Side-chain replacements in a minibinder against a DUF1851 protein

The target was a DUF1851 domain-containing protein from Bacillota, possibly a single domain of it.

Target sequence: MNDDMKKVFSDFKLYEKVSEDIINKYRDKVGDDVVEIWKKYGFGTTFNGYLKIINPDDVQELLEETYIMPFGDIPIFVTGMGDIITCNNRGSFVIADYRHQRIKGLWVDREIEWDFFFDEDCKEELQWNPYFEAVEKYGEPAYNECFGYEPLLSLGGKENVDNLRKVNYEVHITIMAEIQGVLSC

Starting design: SEEEDEEENRRFRRFIRRLEAALEYLLPKIASGEKGLPIFAAAVLEAKLEQVRAEHREALRRRGRQ

Predicted complex (target, then binder):
């Protein structure tokens, strides 16, 4: 575990340990860095509650129903703003941003650049400014929750913290995808 | 195969449950008198749920023919 990974996970809270069955199922698809996280930490939250390390088996069907995935994407993280972050078969992290109806690649060298969660250039792509404003106002969402805009931005809702509510992230992503359409590149 | 057919049925049931959960989230907003957007969203989800239920019944009929 390098020092950058220790910073990202310094406030990790465990939800559930990762079984050997899950590790064996995914080890050749997700990369050694994700497997190291699973073995060292597990499924849970970190980075001030923003980053959820989720079981791909629990999220894969939601992802497949809401995003057309050209590169074999495996969901690894869910953000506190209701994004799904995937690992694709090219080894990249990808953000599925349902609230803005966009897909963004994270251009990082996963072997040496695990501090991208602290990088000012990635801050907008990770949408964490609205997240931290919402945490200050409403408290951290639970493991199964995110902040979601109500009304949806696509239906004319304003993008400000007063319109954010805690919601189950599967519910919120389902609503966004059905109202706005399935994400695609 | 029987196992592939059973997994398909379980997947349909899980998708239907997610759509039902989304409707359950919206219903209190409609009951409290919120207008416009919750009613519209519920109508979209109800239409999708009817579509997915019909697809599920058709998948079961295809399996029953074999």

All structures and effects on binding described here came from calculation, not from experiment.

The starting design was a 66-residue minibinder with two helices, lying across a hydrophobic patch and several glutamates on the target. On its first helix, Arg11, Arg14 and Arg18 formed salt bridges with an acidic cluster made up of target Glu61, Glu64 and Glu65. Farther along, binder Ala22, Tyr25 and Leu26 gathered around target Ile175, and binder Lys29 paired with target Glu150. The second helix covered target Pro151, Leu155, Glu178 and Ile179.

Each candidate was made from the best design so far, called the parent, and compared with it. Replacements were always in the binder and were carried forward only when a candidate became the parent.

Candidate 1. E7T replaced a first-helix glutamate that sat near the like charge of target Glu61. Predicted binding was essentially unchanged, and the parent stayed. Thr7 made no lasting contact with the target, and the result suggested that any repulsion from the glutamate had cost little.

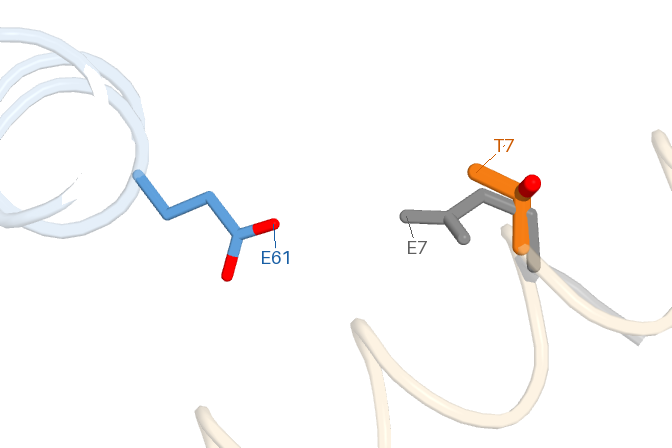
E7T beside target Glu61, with the old side chain in gray, the new one in orange and the target in blue. Here and below, any dashes link polar atoms that lie close in one sampled model; the text goes by what most predictions agree on, which may be fewer bonds.

Candidate 2. F15H and Y25F altered two rings on the first helix. Phe15 had rested on target Glu65, while Tyr25 had touched target Glu150, Val167, Val171 and Ile175 and hydrogen-bonded to Glu150. The candidate came out behind in the prediction. His15 still met Glu65, and Phe25 kept the hydrophobic contacts but lost Glu150. The missing tyrosine hydroxyl was a plausible cause, although the replacements were not tested separately.

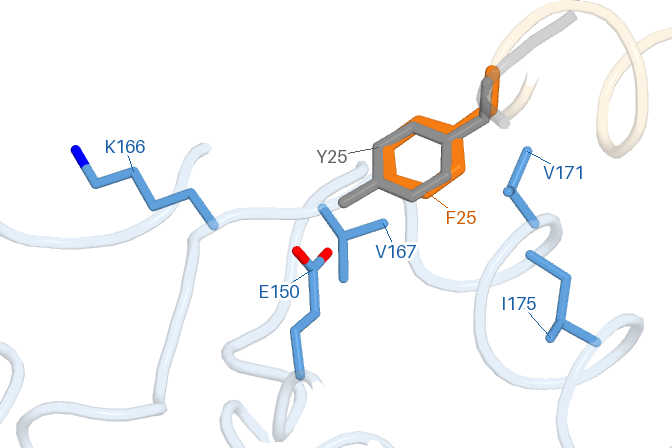
Y25F among target Glu150, Lys166, Val167, Val171 and Ile175.

Candidate 3. R11H was combined with A21I. Arg11 had lain against target Glu61 and formed a salt bridge with Glu64, and Ala21 had only grazed target Val171. Predicted binding was reduced. The binder could not be placed reliably, so its new contacts were unknown. Histidine, shorter and mostly uncharged, may have given up the salt bridge, or isoleucine may have crowded the edge of the interface.

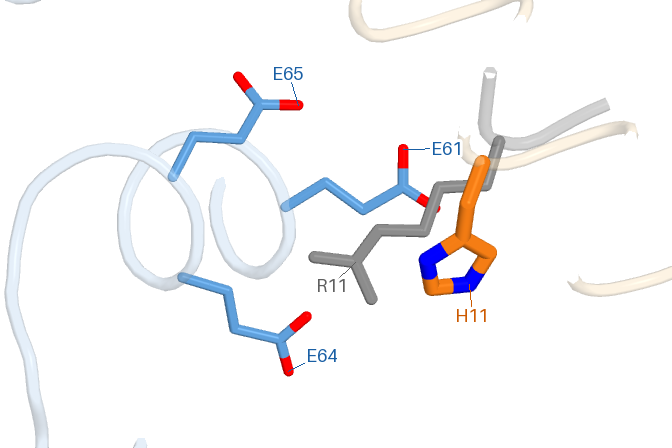
R11H near target Glu61, Glu64 and Glu65.

Candidate 4. R14Y and Y25L replaced an arginine paired with target Glu61 and the tyrosine that spanned target Glu150 and the hydrophobic patch. This pair fell far behind in the prediction, with no trustworthy bound arrangement. Leucine has neither tyrosine's broad ring nor its hydroxyl, which might explain the loss, but the bulky Tyr14 could also have contributed.

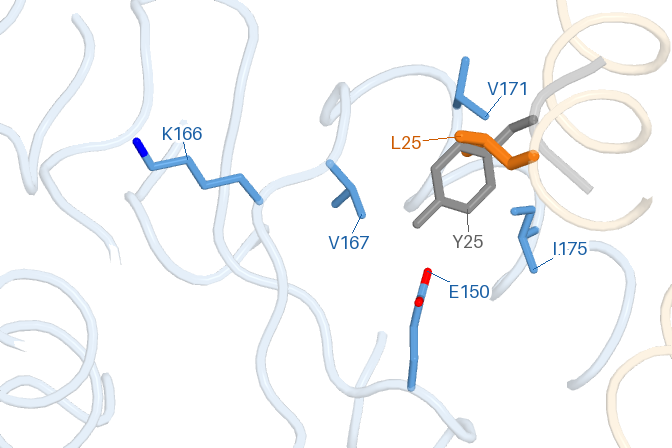
Y25L with target Glu150, Lys166, Val167, Val171 and Ile175.

Candidate 5. F15A removed the ring lying on target Glu65, and L37P replaced a leucine early in the second helix that touched target Pro151 and Leu155. Predicted binding improved, and this candidate became the parent. Ala15 scarcely reached Glu65, Pro37 kept both of leucine's partners, and binder Arg11 gained a salt bridge with target Glu61. Proline often fits the first turn of a helix and may have steadied this one, though the gain belonged to the pair.

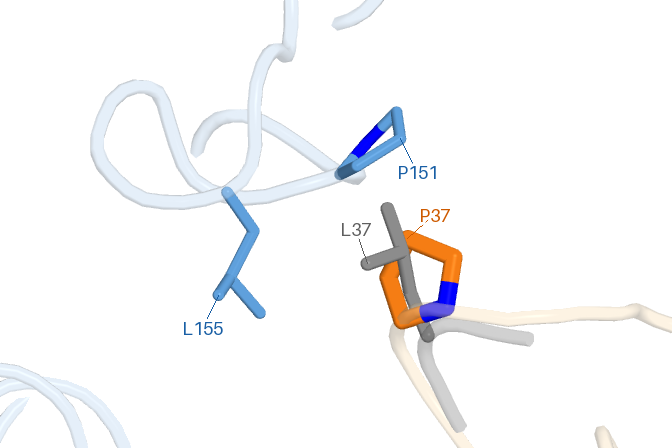
L37P against target Pro151 and Leu155.

Candidate 6. R14G removed a first-helix side chain that formed a salt bridge with target Glu61. The candidate came out ahead in the prediction and became the parent. Gly14 hardly touched Glu61, and binder Arg11 lost its new bridge to that residue. However, binder Arg18 now lay against target Glu61 and Leu62, and binder Arg17 paired with target Glu170. Thinning a crowded group of arginines may have let the others settle better, outweighing glycine's usual cost in a helix.

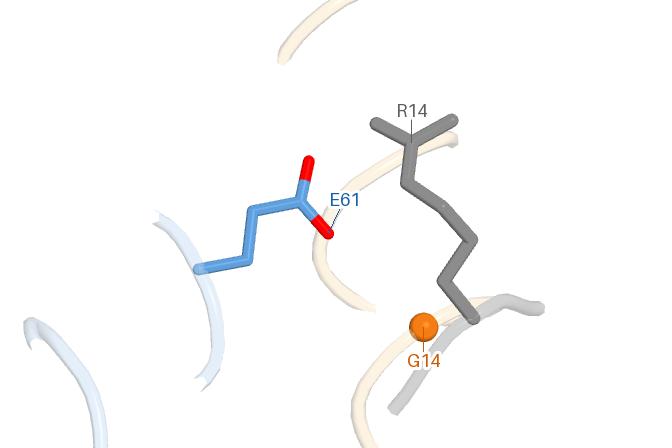
R14G opposite target Glu61.

Candidate 7. A22I enlarged a first-helix alanine whose methyl group rested on target Ile175. Predicted binding was sharply reduced, and no dependable model of the complex emerged. Since this was the only replacement, the likely explanation was a lack of room: a branched side chain in a space suited to a methyl group would hold the two surfaces apart.

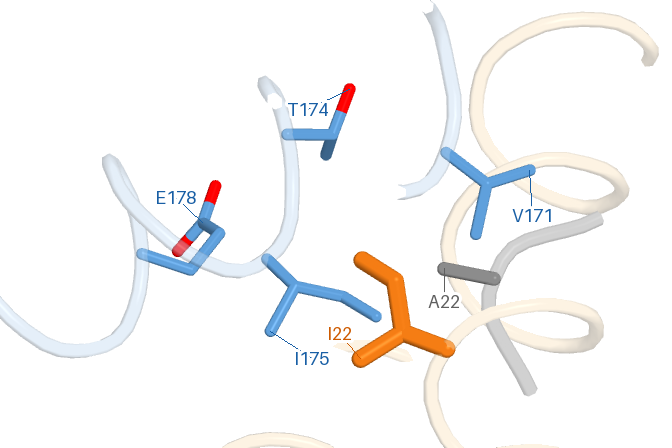
A22I amid target Val171, Thr174, Ile175 and Glu178.

Candidate 8. A15F restored the starting phenylalanine where alanine had only brushed target Glu65. Predicted binding improved, giving a new parent. Phe15 again lay on Glu65, probably covering the nonpolar carbons of that side chain, which alanine could hardly reach. In hindsight, this suggested that L37P had supplied the gain in candidate 5.

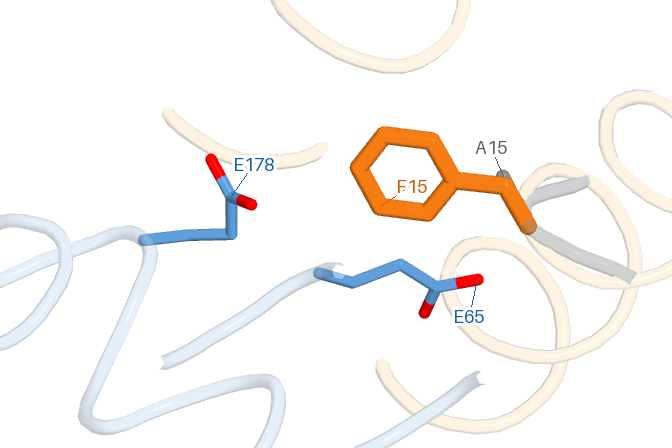
A15F near target Glu65 and Glu178.

Candidate 9. F15E put an acid in place of the ring on target Glu65, while R63Q replaced a second-helix arginine with no stable target contact. The candidate finished about level with the parent in the prediction and was not kept. Glu15 still leaned on Glu65, despite the nearby negative charges of that residue and target Glu178, and Gln63 stayed off the interface. Reach may have mattered more than charge at position 15, or R63Q may have offset a penalty.

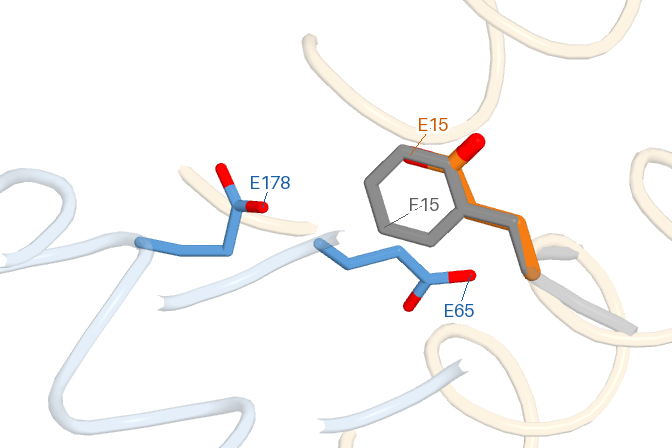
F15E with target Glu65 and Glu178.

Candidate 10. S32A, late in the first helix, was paired with R63Q. Neither old residue had held a contact with the target. This combination came out ahead in the prediction, and both replacements passed into the parent. Neither new residue engaged the target, so the contacts did not explain the gain. Alanine favors helices more than serine does, which offered one possible reason.

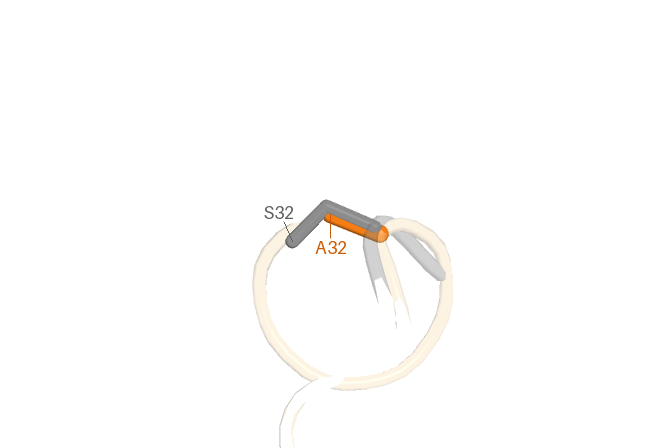
S32A, with no target residue near enough to be drawn.

Candidate 11. P28G replaced a proline in the first helix, and R65L an arginine in the terminal loop, both without regular target partners. Predicted binding was improved, and the candidate took over as parent. The new residues also stayed clear of the target, but binder Ala22 gained a contact with target Thr174. Removing a proline from within a helix may have relaxed its shape, although a contribution from R65L could not be excluded.

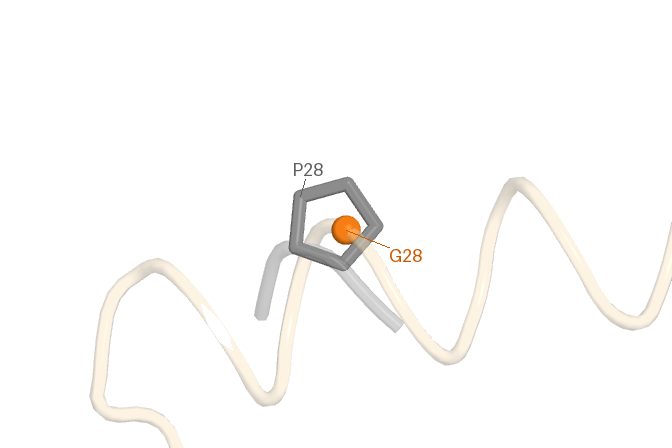
P28G, with no target residue within drawing distance.

Candidate 12. F15H changed the ring on target Glu65, and A41Q lengthened a second-helix alanine that touched target Ile179. Predicted binding was about the same, so the parent was retained. His15 kept the Glu65 contact, while Gln41 reached target Leu155 as well as Ile179. Position 41 apparently had room for a longer side chain, though the extra contact brought no net benefit in this pair.

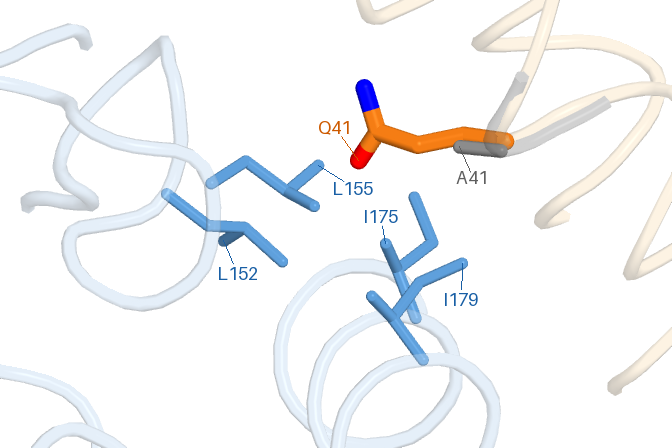
A41Q among target Leu152, Leu155, Ile175 and Ile179.

Candidate 13. F15H was next combined with K48R, replacing the ring on target Glu65 and a second-helix lysine lying against target Glu178. The prediction showed no appreciable change, and neither was adopted. His15 held its contact and Arg48 added a salt bridge with Glu178, but binder Phe40 lost touch with target Ile179, so gain and loss may have cancelled. With histidine twice tolerated at position 15, Y25F looked the likelier cause of the loss in candidate 2.

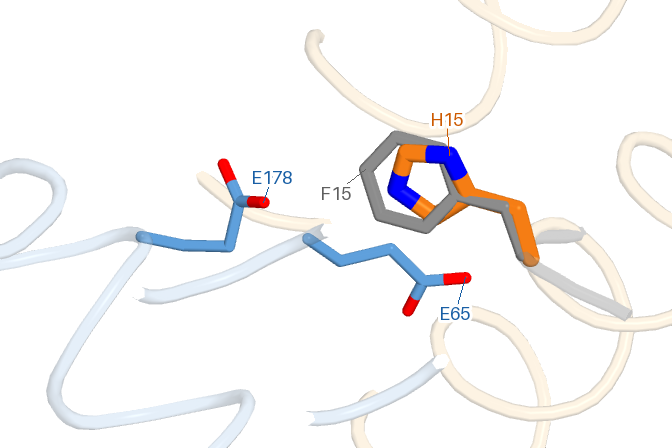
F15H beside target Glu65 and Glu178.

Candidate 14. F40L and L45R both altered the second helix, where Phe40 had spanned target Leu155 and Ile179 and Leu45 had rested on target Glu178. Predicted binding dropped steeply, and the binder's position became uncertain. Leucine may have been too small to fill the ring's place. Arginine might seem a natural partner for Glu178, but it could have put a charge where nonpolar packing was needed.

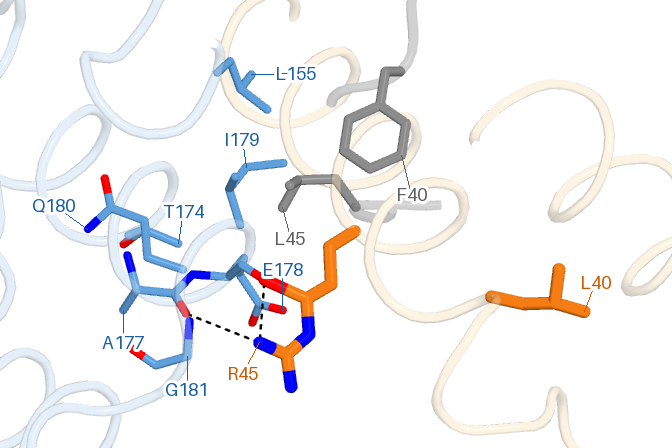
F40L and L45R with nearby target residues, including Leu155, Thr174, Glu178 and Ile179.

Candidate 15. R17H replaced the arginine paired with target Glu170, and L19F enlarged a first-helix leucine touching target Glu178. The candidate came out behind the parent in the prediction. His17 had no lasting partner, whereas Phe19 touched both Thr174 and Glu178 on the target. The lost salt bridge was the most visible explanation, though the larger ring might also have fitted poorly.

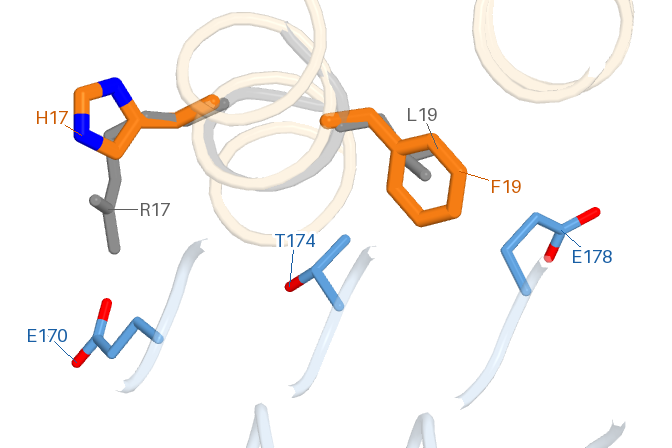
R17H and L19F facing target Glu170, Thr174 and Glu178.

Candidate 16. A21L enlarged the alanine that skimmed target Val171, while L45Q made the leucine on target Glu178 polar. Predicted binding was greatly reduced, and no reliable contacts could be assigned. Crowding at position 21 or lost hydrophobic packing at position 45 would each fit the earlier results, but neither position had been varied alone.

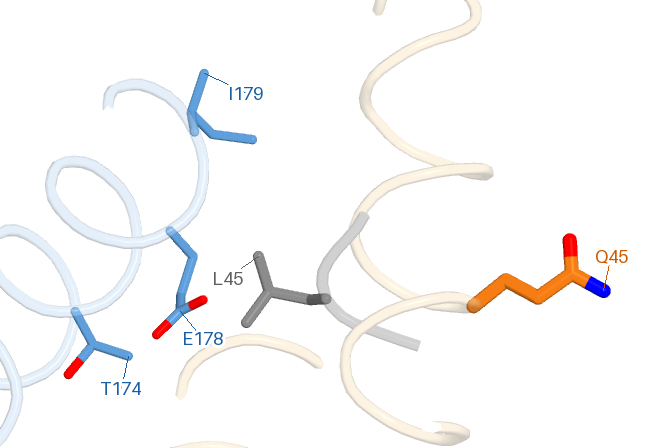
L45Q overlaid on the parent's pose, near target Thr174, Glu178 and Ile179.

Candidate 17. R18P and L19I changed neighbors in the middle of the first helix. Arg18 had bridged target Glu61 and Glu65 and touched Leu62, and Leu19 had met target Glu178. The candidate came out far behind in the prediction, without a credible bound position. Proline would remove those salt bridges and probably distort the helix, and the branching of isoleucine may have added strain.

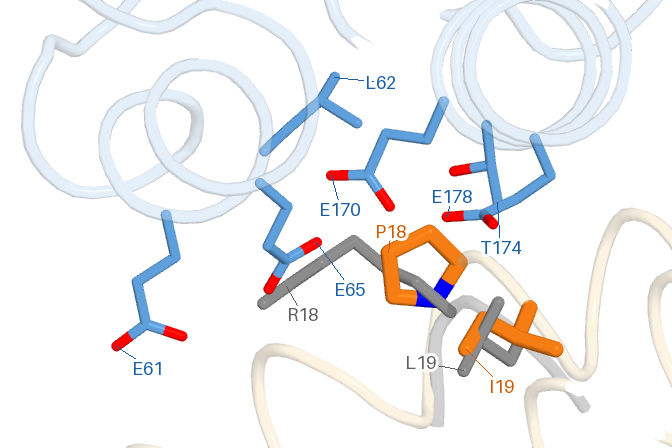
R18P and L19I overlaid on the parent's pose, with target Glu61, Leu62, Glu65, Glu170, Thr174 and Glu178.

The best design overall was candidate 11, which differed from the start by R14G, P28G, S32A, L37P, R63Q and R65L. It came out far ahead of the starting design in the prediction, and its interface was modelled with confidence.

Final sequence: SEEEDEEENRRFRGFIRRLEAALEYLLGKIAAGEKGPPIFAAAVLEAKLEQVRAEHREALRRQGLQ

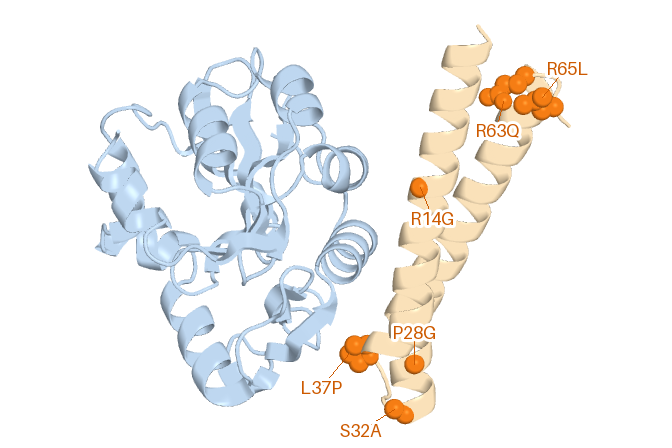
The whole final complex, with the target in pale blue, the binder in pale orange and the side chains that differ from the start as orange spheres.

Taken together, the predictions favored a binder that met the target's glutamates with well-placed positive charges. Binder Arg11 paired with target Glu64, Arg17 with Glu170, Arg18 with Glu61 and Glu65, and Lys29 with Glu150. More charge was not always better, since glycine outranked arginine at binder position 14.

On the hydrophobic patch, the predictions favored a small binder residue at position 22 and a tyrosine at 25, whose ring covered target Val167 and Val171 while its hydroxyl reached Glu150. Binder Leu19, Leu26, Pro37, Phe40, Ala41, Val44, Leu45 and Lys48 completed a mostly nonpolar surface over target Pro151, Leu155, Ile175, Glu178 and Ile179. Binder position 15 appeared to need enough length to reach target Glu65, with some freedom in its chemistry.

The clearest thing to avoid, according to the predictions, was bulk at binder position 22. Paired replacements also argued, less directly, against enlarging Ala21, shrinking Phe40, making Leu45 polar, giving up Tyr25 or the arginines at 11, 17 and 18, and placing proline within the first helix.